Nanobody variants against a Bacillaceae response regulator

The target is a response regulator transcription factor from Bacillaceae, or possibly one domain of it: MNSCLSLSRKGEKVENASELHLTERESMILGLLAEGYDNKKIGSYLFLSEHTVRDYVSSLMTKLKAKNRTQVVASAFRLGLLN

The starting binder is a nanobody (VHH) of 126 residues: EVQLVESGGGLVQPGGSLRLSCAASGFTFSDENMYWVRQAPGKGLEWVATIFTIRNMIFYVDSVKGRFTISRDNAKKSLYLQMNSLRAEDTAVYYCARKREGAGSDDYDMEYGVYRGQGTLVTVSS

Computed backbone of the complex, before any changes:
């Protein structure tokens, strides 16, 4: 079997938080997710629609390689994005 | 009656500092998340910073991160904004705010979804 090590087209596999970039809005959403707020309450606090919050949560799942919002929070703690 | 009174604004040169204060009355201040919002001449309201009651989580709009510091003193029912490294684009009337009960966040965001005071003018000009 030839090497299964894939080279991204200069993209990197992010194994830790040192190369991961969250926007300020994503960081705010992440902090509120970690407090257990649902999308409606998050949106109320940030003056965002629930739909917009859902989109940010989806972006976080993609960036953190998480399958759901619980995994977003767990991954964020492991990566040192949350304390 | 909910009352919020902002103070501490003034004229300052670019790079300067100001500390804004907000005196709150008519509600249980320690129970409420608090906000600073601002309105530049001829513009709509812009969210600046939020301090949450839970864990005192604090958030800033990107343009002020690292320069502004929101804080509160629940015993004095006061909210503060320390503004450093001020820029011309920070010129605005600054308002202290809290969410209205039952207000929709999308349609009446900061304009109608909050209680706010009369504001305090910050002018950053050389």
């Amino acid at each position: 079997m030839n090497s299964c090590l894939s080279l991204s087209r200069k993209g990197e596999k992010v194994e830790n938080a040192s190369e991961l970039h969250l926007t300020e809005r994503e960081s705010m959403i992440l902090g509120l997710l970690a407090e257990g707020y649902d999308n409606k309450k998050i949106g109320s606090y940030l003056f965002l629609s629930e739909h917009t919050v859902r989109d940010y949560v989806s972006s976080l799942m993609t960036k953190l390689k998480a399958k759901n919002r619980t995994q977003v929070v767990a991954s964020a703690f492991r990566l040192g994005l949350l304390n | 009656e909910v009352q919020l009174v902002e103070s501490g604004g003034g004229l300052v040169q670019p790079g300067g500092s100001l500390r804004l204060s907000c005196a709150a009355s008519g509600f249980t201040f320690s129970d409420e998340n608090m906000y600073w919002v601002r309105q530049a001449p001829g513009k709509g309201l812009e969210w600046v910073a939020t301090i949450f009651t839970i864990r005192n989580m604090i958030f800033y709009v990107d343009s002020v991160k690292g320069r502004f510091t929101i804080s509160r003193d629940n015993a004095k029912k006061s909210l503060y904004l320390q503004m450093n490294s001020l820029r011309a684009e920070d010129t605005a009337v600054y308002y202290c705010a809290r969410k209205r009960e039952g207000a929709g966040s999308d349609d009446y965001d900061m304009e109608y979804g909050v209680y706010r005071g009369q504001g305090t003018l910050v002018t950053v000009s050389s």

The site is mostly helical. Target M28, L32, Y45 and L46 offer nonpolar surface, target E24 and E35 carry negative charge, and a loop holds target F47, L48 and S49. At the start, the binder's CDR2 lies against target M28, L32, E35, Y37 and Y45, while CDR1 and CDR3 meet at target F47. Numbering runs sequentially along each chain and follows no antibody scheme.

All structures and outcomes here are computed predictions, and none has been tested by experiment. Each mutant is made from, and compared with, the best design so far, called the baseline.

M110I scores about level with the starting design. The binder shifts, but isoleucine rests against target F47 as methionine does, so either nonpolar side chain seems to serve here. The baseline keeps M110.

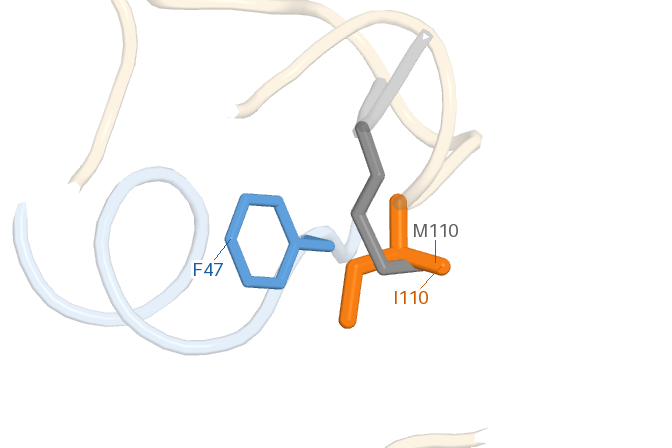
M110I beside target F47, with the old side chain in gray, the new one in orange and the target in blue. Each close-up shows one of several predicted models, with close polar atoms joined by dashes; the description keeps to bonds found in a majority of the models.

S105T is predicted to be harmless, with no gain either. Serine lies against target F47, whereas threonine makes no lasting contact, which suggests that this contact contributes little. S105 stays.

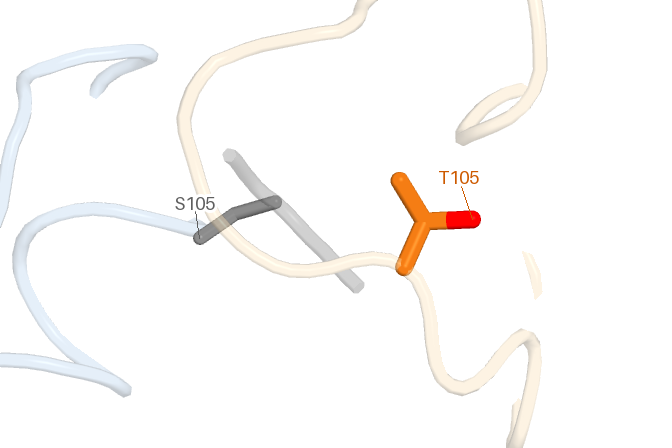
S105T, with the old binder laid onto the new pose and no target residue near enough to draw.

F52L/I54V/R55K scores far above the baseline. Leucine keeps the contact with target Y45 but gives up target L32, valine draws back from target E35 and Y37, and lysine preserves the salt bridge to target E35. Elsewhere, binder W47 and F59 now reach target L46, and binder T50 hydrogen bonds to the backbone of target Y45. Smaller side chains may let CDR2 settle more closely, though this mutant cannot apportion the credit. All three edits enter the baseline.

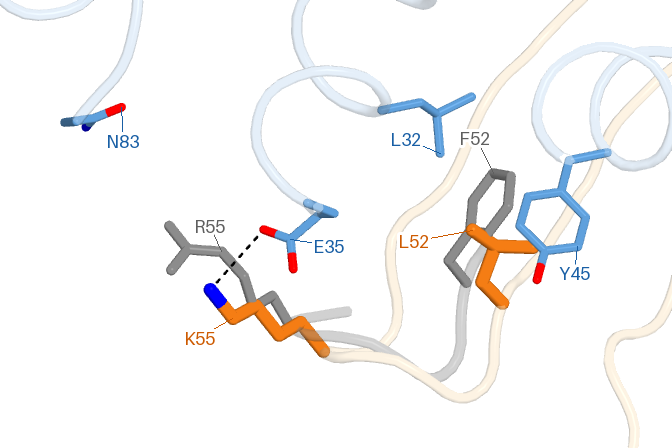
R55K and F52L with target L32, E35, Y45 and N83.

V54I/K99P/M110L is predicted to destabilize the complex greatly. In the baseline, binder K99 hydrogen bonds to the side chain and backbone of target S44 and joins binder M110 against target F47. The mutant has no reliable placement on the target. Proline cannot donate those bonds and constrains the loop, making it a plausible cause, although the other edits may contribute.

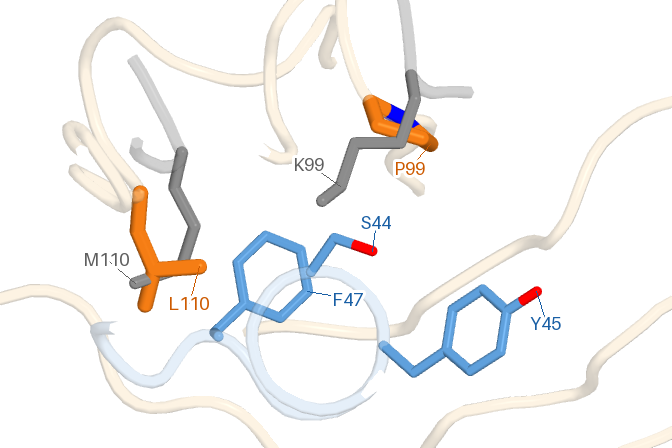
K99P and M110L with target S44, Y45 and F47.

L52Q/M57T scores far below the baseline. Before the edits, binder L52 leans on target Y45 and binder M57 on target L32 and E35; afterward, no dependable complex emerges. Both replacements are more polar, so together they probably remove the nonpolar cover that this patch favors.

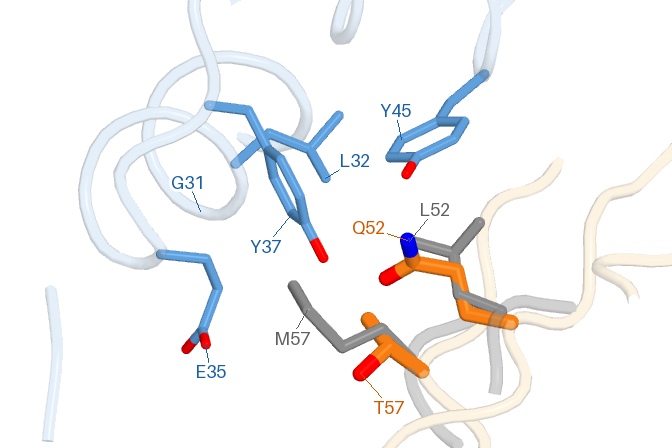
L52Q/M57T laid onto the earlier pose, with target G31, L32, E35, Y37 and Y45.

K99H is predicted to stabilize the complex. Histidine retains the hydrogen bond to the backbone of target S44 and the contact with target F47, while trading the bond to that serine's side chain for packing against it. A compact ring may fill this space better than a flexible, charged lysine. H99 is carried forward.

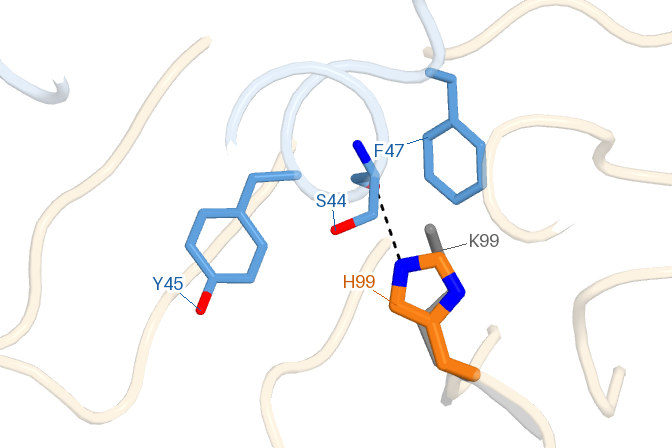
K99H with target S44, Y45 and F47.

For N33I/Y35D, the prediction is strongly harmful. Binder N33 only grazes target Y45 in the baseline, but binder Y35 sits against target Y45 and F47. The mutant cannot be placed with confidence. Swapping a ring for a short, charged group beside those aromatics is the likelier problem, though the edits are not tested separately.

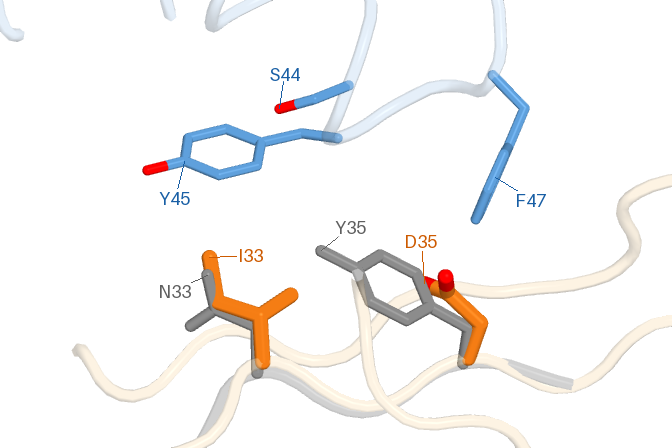
Y35D and N33I laid onto the earlier pose, with target S44, Y45 and F47.

G104A/D107I/D109I falls far below the baseline. Binder position 104 has no steady contact either way, position 107 loses a faint touch on target S44, and I109 fits against target F47 more fully than aspartate does. These contacts do not explain the result. Losing a glycine and two charges may alter the shape of CDR3.

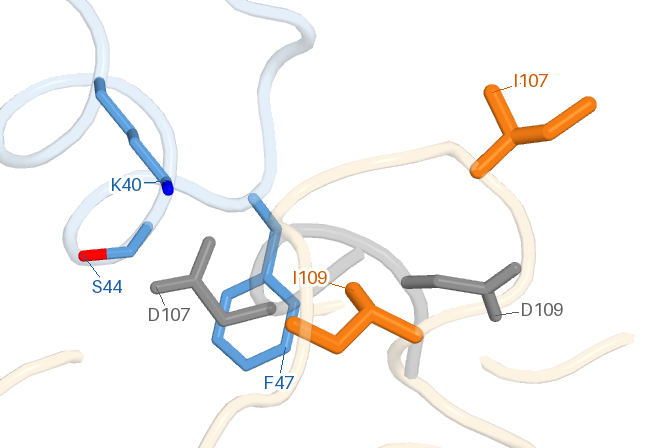
D109I and D107I with target K40, S44 and F47.

K55R, a return to the starting residue, is predicted to be very harmful. Lysine forms a salt bridge with target E35, whereas arginine, in a shifted pose, merely brushes target N83. Binder V54 gains contact with target E35, but binder M57 loses it, binder W47 leaves target L46, and binder T50 loses its bond to target Y45. Charge is unchanged, so the bulkier tip of arginine may fit this arrangement poorly.

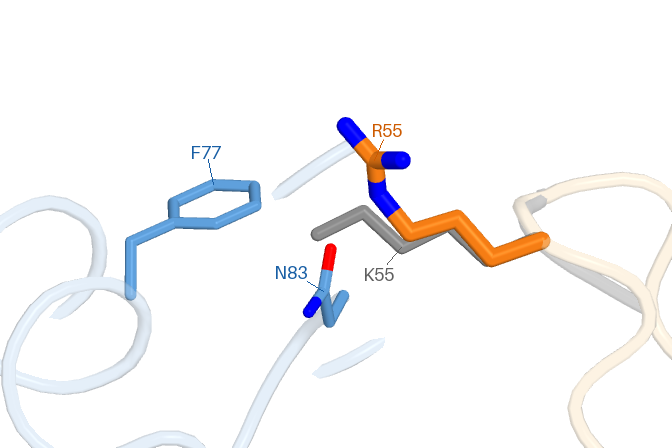
K55R with target F77 and N83, the old binder laid onto the new pose.

Y35L/D107N/Y108W scores far below the baseline. Both binder tyrosines contact target F47, and neither replacement does. Leucine keeps only target Y45, tryptophan lies on target G43, S44, L48 and S49, and asparagine has no steady partner. As the binder moves, its H99 bonds to the side chain of target S44 instead of the backbone, and its M57 leaves target L32. Uncovering target F47 is a reasonable explanation.

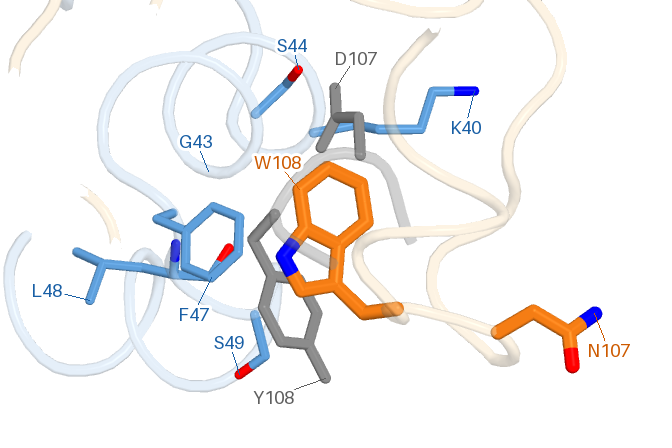
Y108W and D107N with target G43, S44, F47, L48 and S49, the old binder laid onto the new pose.

V54F is predicted to destabilize the complex severely. Valine just skims target E35 and Y37, and with phenylalanine there is no trustworthy pose. A light contact need not mean spare room: the ring may be too large for this edge of the site.

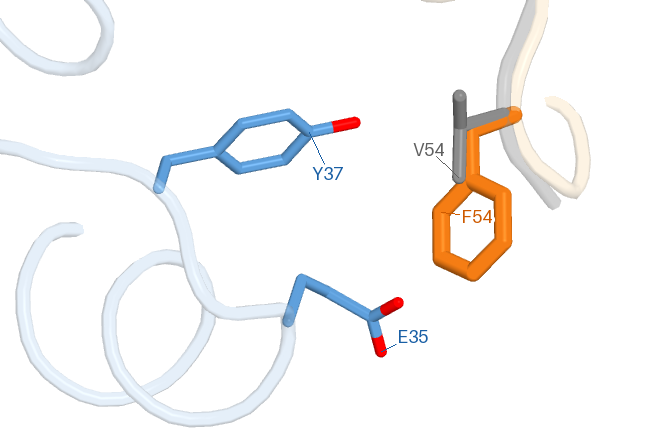
V54F laid onto the earlier pose, with target E35 and Y37.

Y35I/H99T/Y108M scores below the baseline. Isoleucine gives up packing on target Y45 and F47, threonine trades target S44 and F47 for target Y45, and methionine keeps target F47 but not L48 or S49. The shifted binder gains contacts with target Y45 through its N33 and T50, while its M110 and V114 leave target F47. Those gains apparently do not repay the losses on the loop.

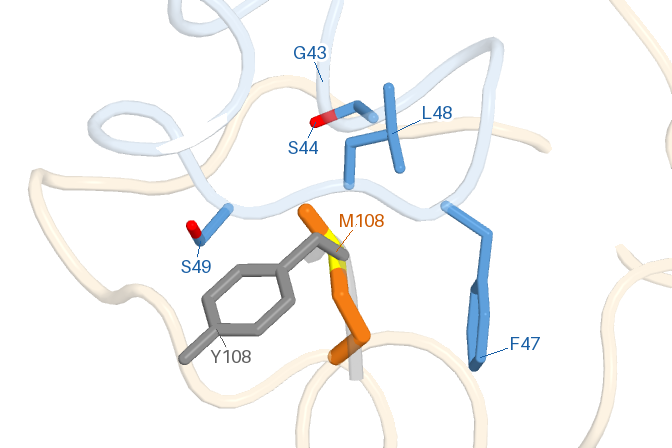
Y108M with target G43, S44, F47, L48 and S49.

F59Y/H99L/Y108E is predicted to be highly harmful. Binder Y59 keeps the same partners, but L99 cannot supply histidine's hydrogen bond to target S44, and E108 only grazes target S49 where tyrosine spans target F47 to S49. The pose changes, with binder Y35 taking over the backbone bond and binder K55 and M57 losing packing on target E35. Any of the three edits could contribute.

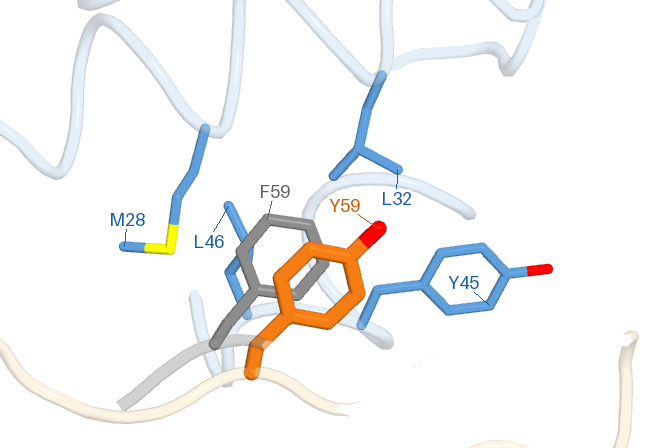
F59Y with target M28, L32, Y45 and L46.

With D109E/V114I, the design scores far below the baseline. Glutamate loses aspartate's slight touch on target F47, and isoleucine meets that ring as valine does. The larger change is indirect: binder Y108 comes away from target F47 and L48. Even conservative edits may thus do harm by displacing a neighbor.

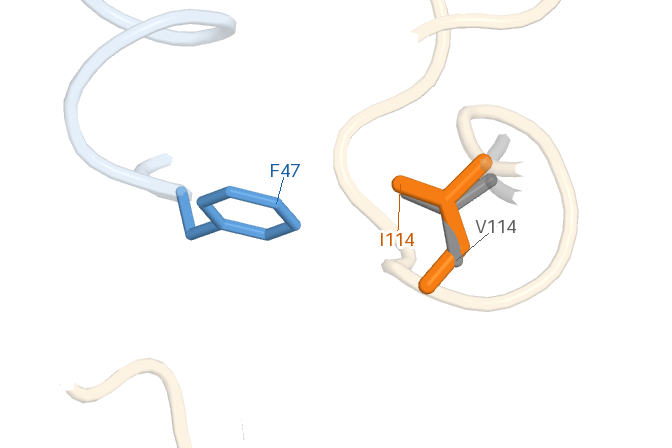
V114I with target F47.

F59Y on its own is predicted to be harmful. Either ring lies on target M28, L32 and L46, but in the mutant binder M57 loses target L32. The added hydroxyl probably suits this nonpolar patch poorly and disturbs the packing around it.

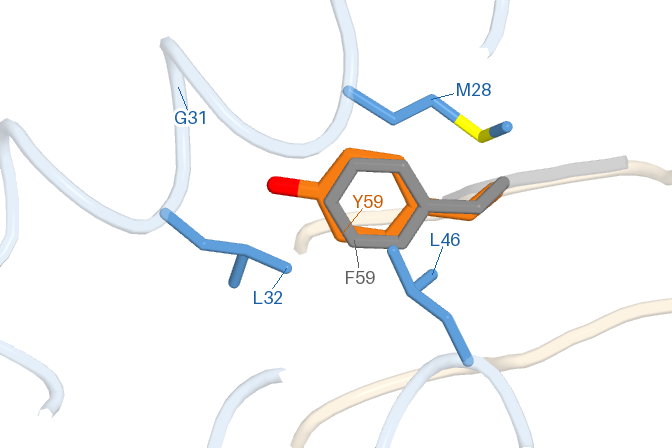
F59Y with target M28, G31, L32 and L46.

H99M/S105D/M110I scores far below the baseline. Binder D105 gains a salt bridge to target K40 but also approaches the like charge of target E50. Binder I110 extends to target L48 and S49, while M99 keeps histidine's packing without its backbone hydrogen bond. Binder K55, M57 and Y108 each lose some packing, and the losses together seem to outweigh the new contacts.

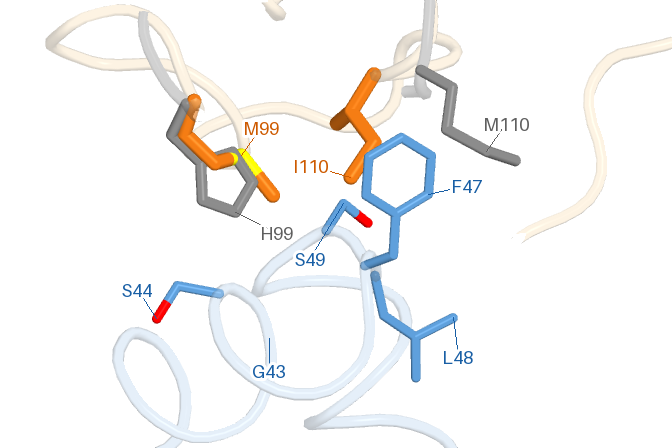
H99M and M110I with target G43, S44, F47, L48 and S49, the old binder laid onto the new pose.

T50L/V54Y/F59W is predicted to destabilize the complex sharply. In the baseline, binder T50 bonds to the backbone of target Y45, and binder F59 covers target M28, L32 and L46. The mutant has no credible docked position. Leucine removes the bonding hydroxyl and all three edits add bulk, so both crowding and the lost bond are plausible causes.

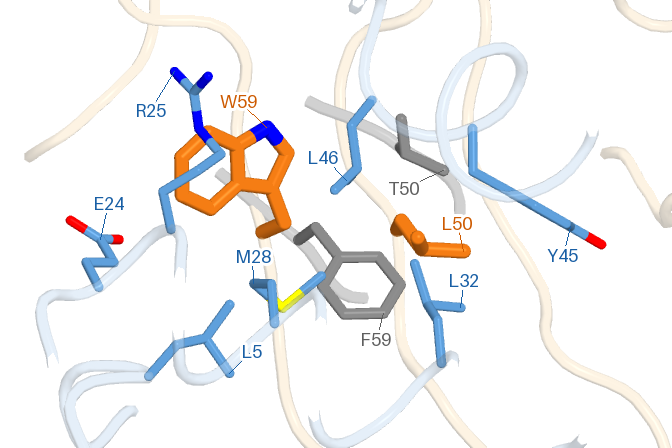
F59W and T50L with target residues including M28, L32, Y45 and L46.

D107S/V114L scores above the baseline. Serine lightly touches target F47 as well as target S44, and leucine rests on target F47 as valine does. The contacts change too little to explain the gain, though leucine's longer reach or the removal of a charge near the ring could help. Both edits join the baseline.

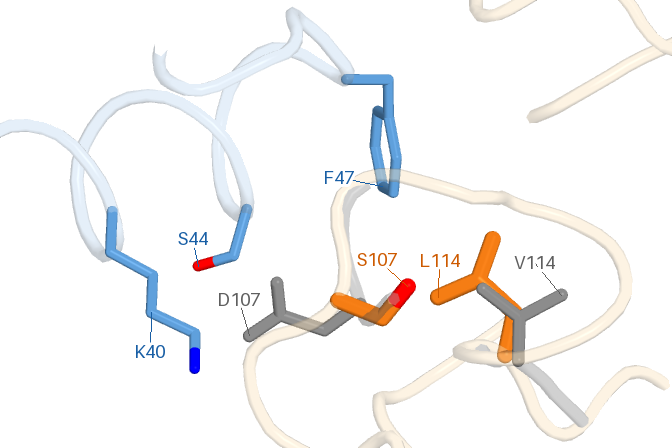
V114L and D107S with target K40, S44 and F47.

F59Y, made on this updated baseline, is predicted to be very harmful. Tyrosine holds target M28 but loses target L32 and L46. Binder W47 also leaves target L46, and binder Y35 and T50 lose their packing and hydrogen bond, respectively, to target Y45. The hydroxyl again appears unwelcome, at a cost that depends on the surrounding sequence.

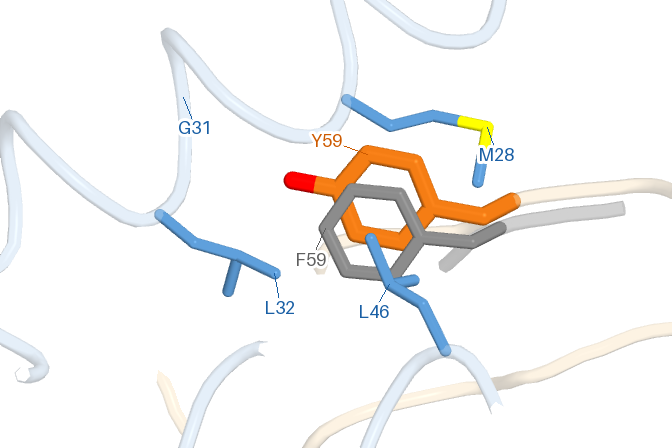
F59Y beside target M28, G31, L32 and L46.

The best design overall carries F52L/I54V/R55K/K99H/D107S/V114L, scores far above the start and has a confidently predicted interface: EVQLVESGGGLVQPGGSLRLSCAASGFTFSDENMYWVRQAPGKGLEWVATILTVKNMIFYVDSVKGRFTISRDNAKKSLYLQMNSLRAEDTAVYYCARHREGAGSDSYDMEYGLYRGQGTLVTVSS

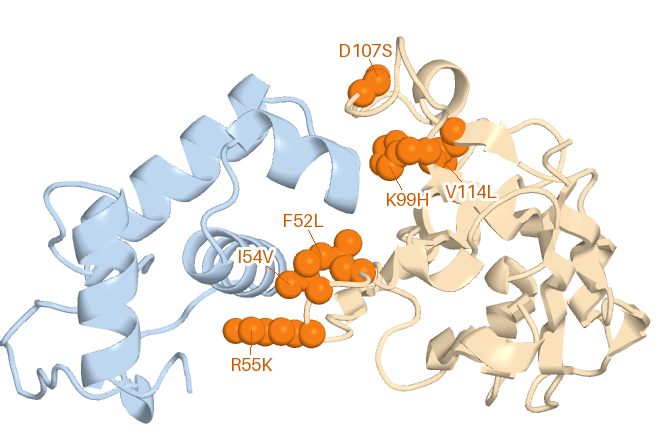
The whole final complex, with the target in pale blue, the binder in pale orange and side chains that differ from the start as orange spheres.

The predictions favor a binder that surrounds target F47 with aromatic and nonpolar side chains, here Y35, W47, H99, Y108, M110 and L114. Binder position 99 does best with a residue that both packs and hydrogen bonds to the backbone of target S44, and binder T50 offers a small hydroxyl-bearing side chain to the backbone of target Y45. The surface formed by target M28, L32, Y45 and L46 is best matched by nonpolar partners such as binder L52, M57 and F59. Around these, binder K55, K65 and D106 form salt bridges with target E35, E24 and K40, respectively, although the last two pairs are not probed by any edit.

Single edits argue against a bulky ring at binder position 54, arginine at 55 and tyrosine at 59. Less directly, combined edits argue against polar replacements at binder positions 52 and 57, and against giving up the tyrosines at 35 and 108 or the hydrogen bond at 99. Overall, the predictions favor compact side chains at binder positions 54 and 55, phenylalanine at 59, and a CDR3 that keeps target F47 covered.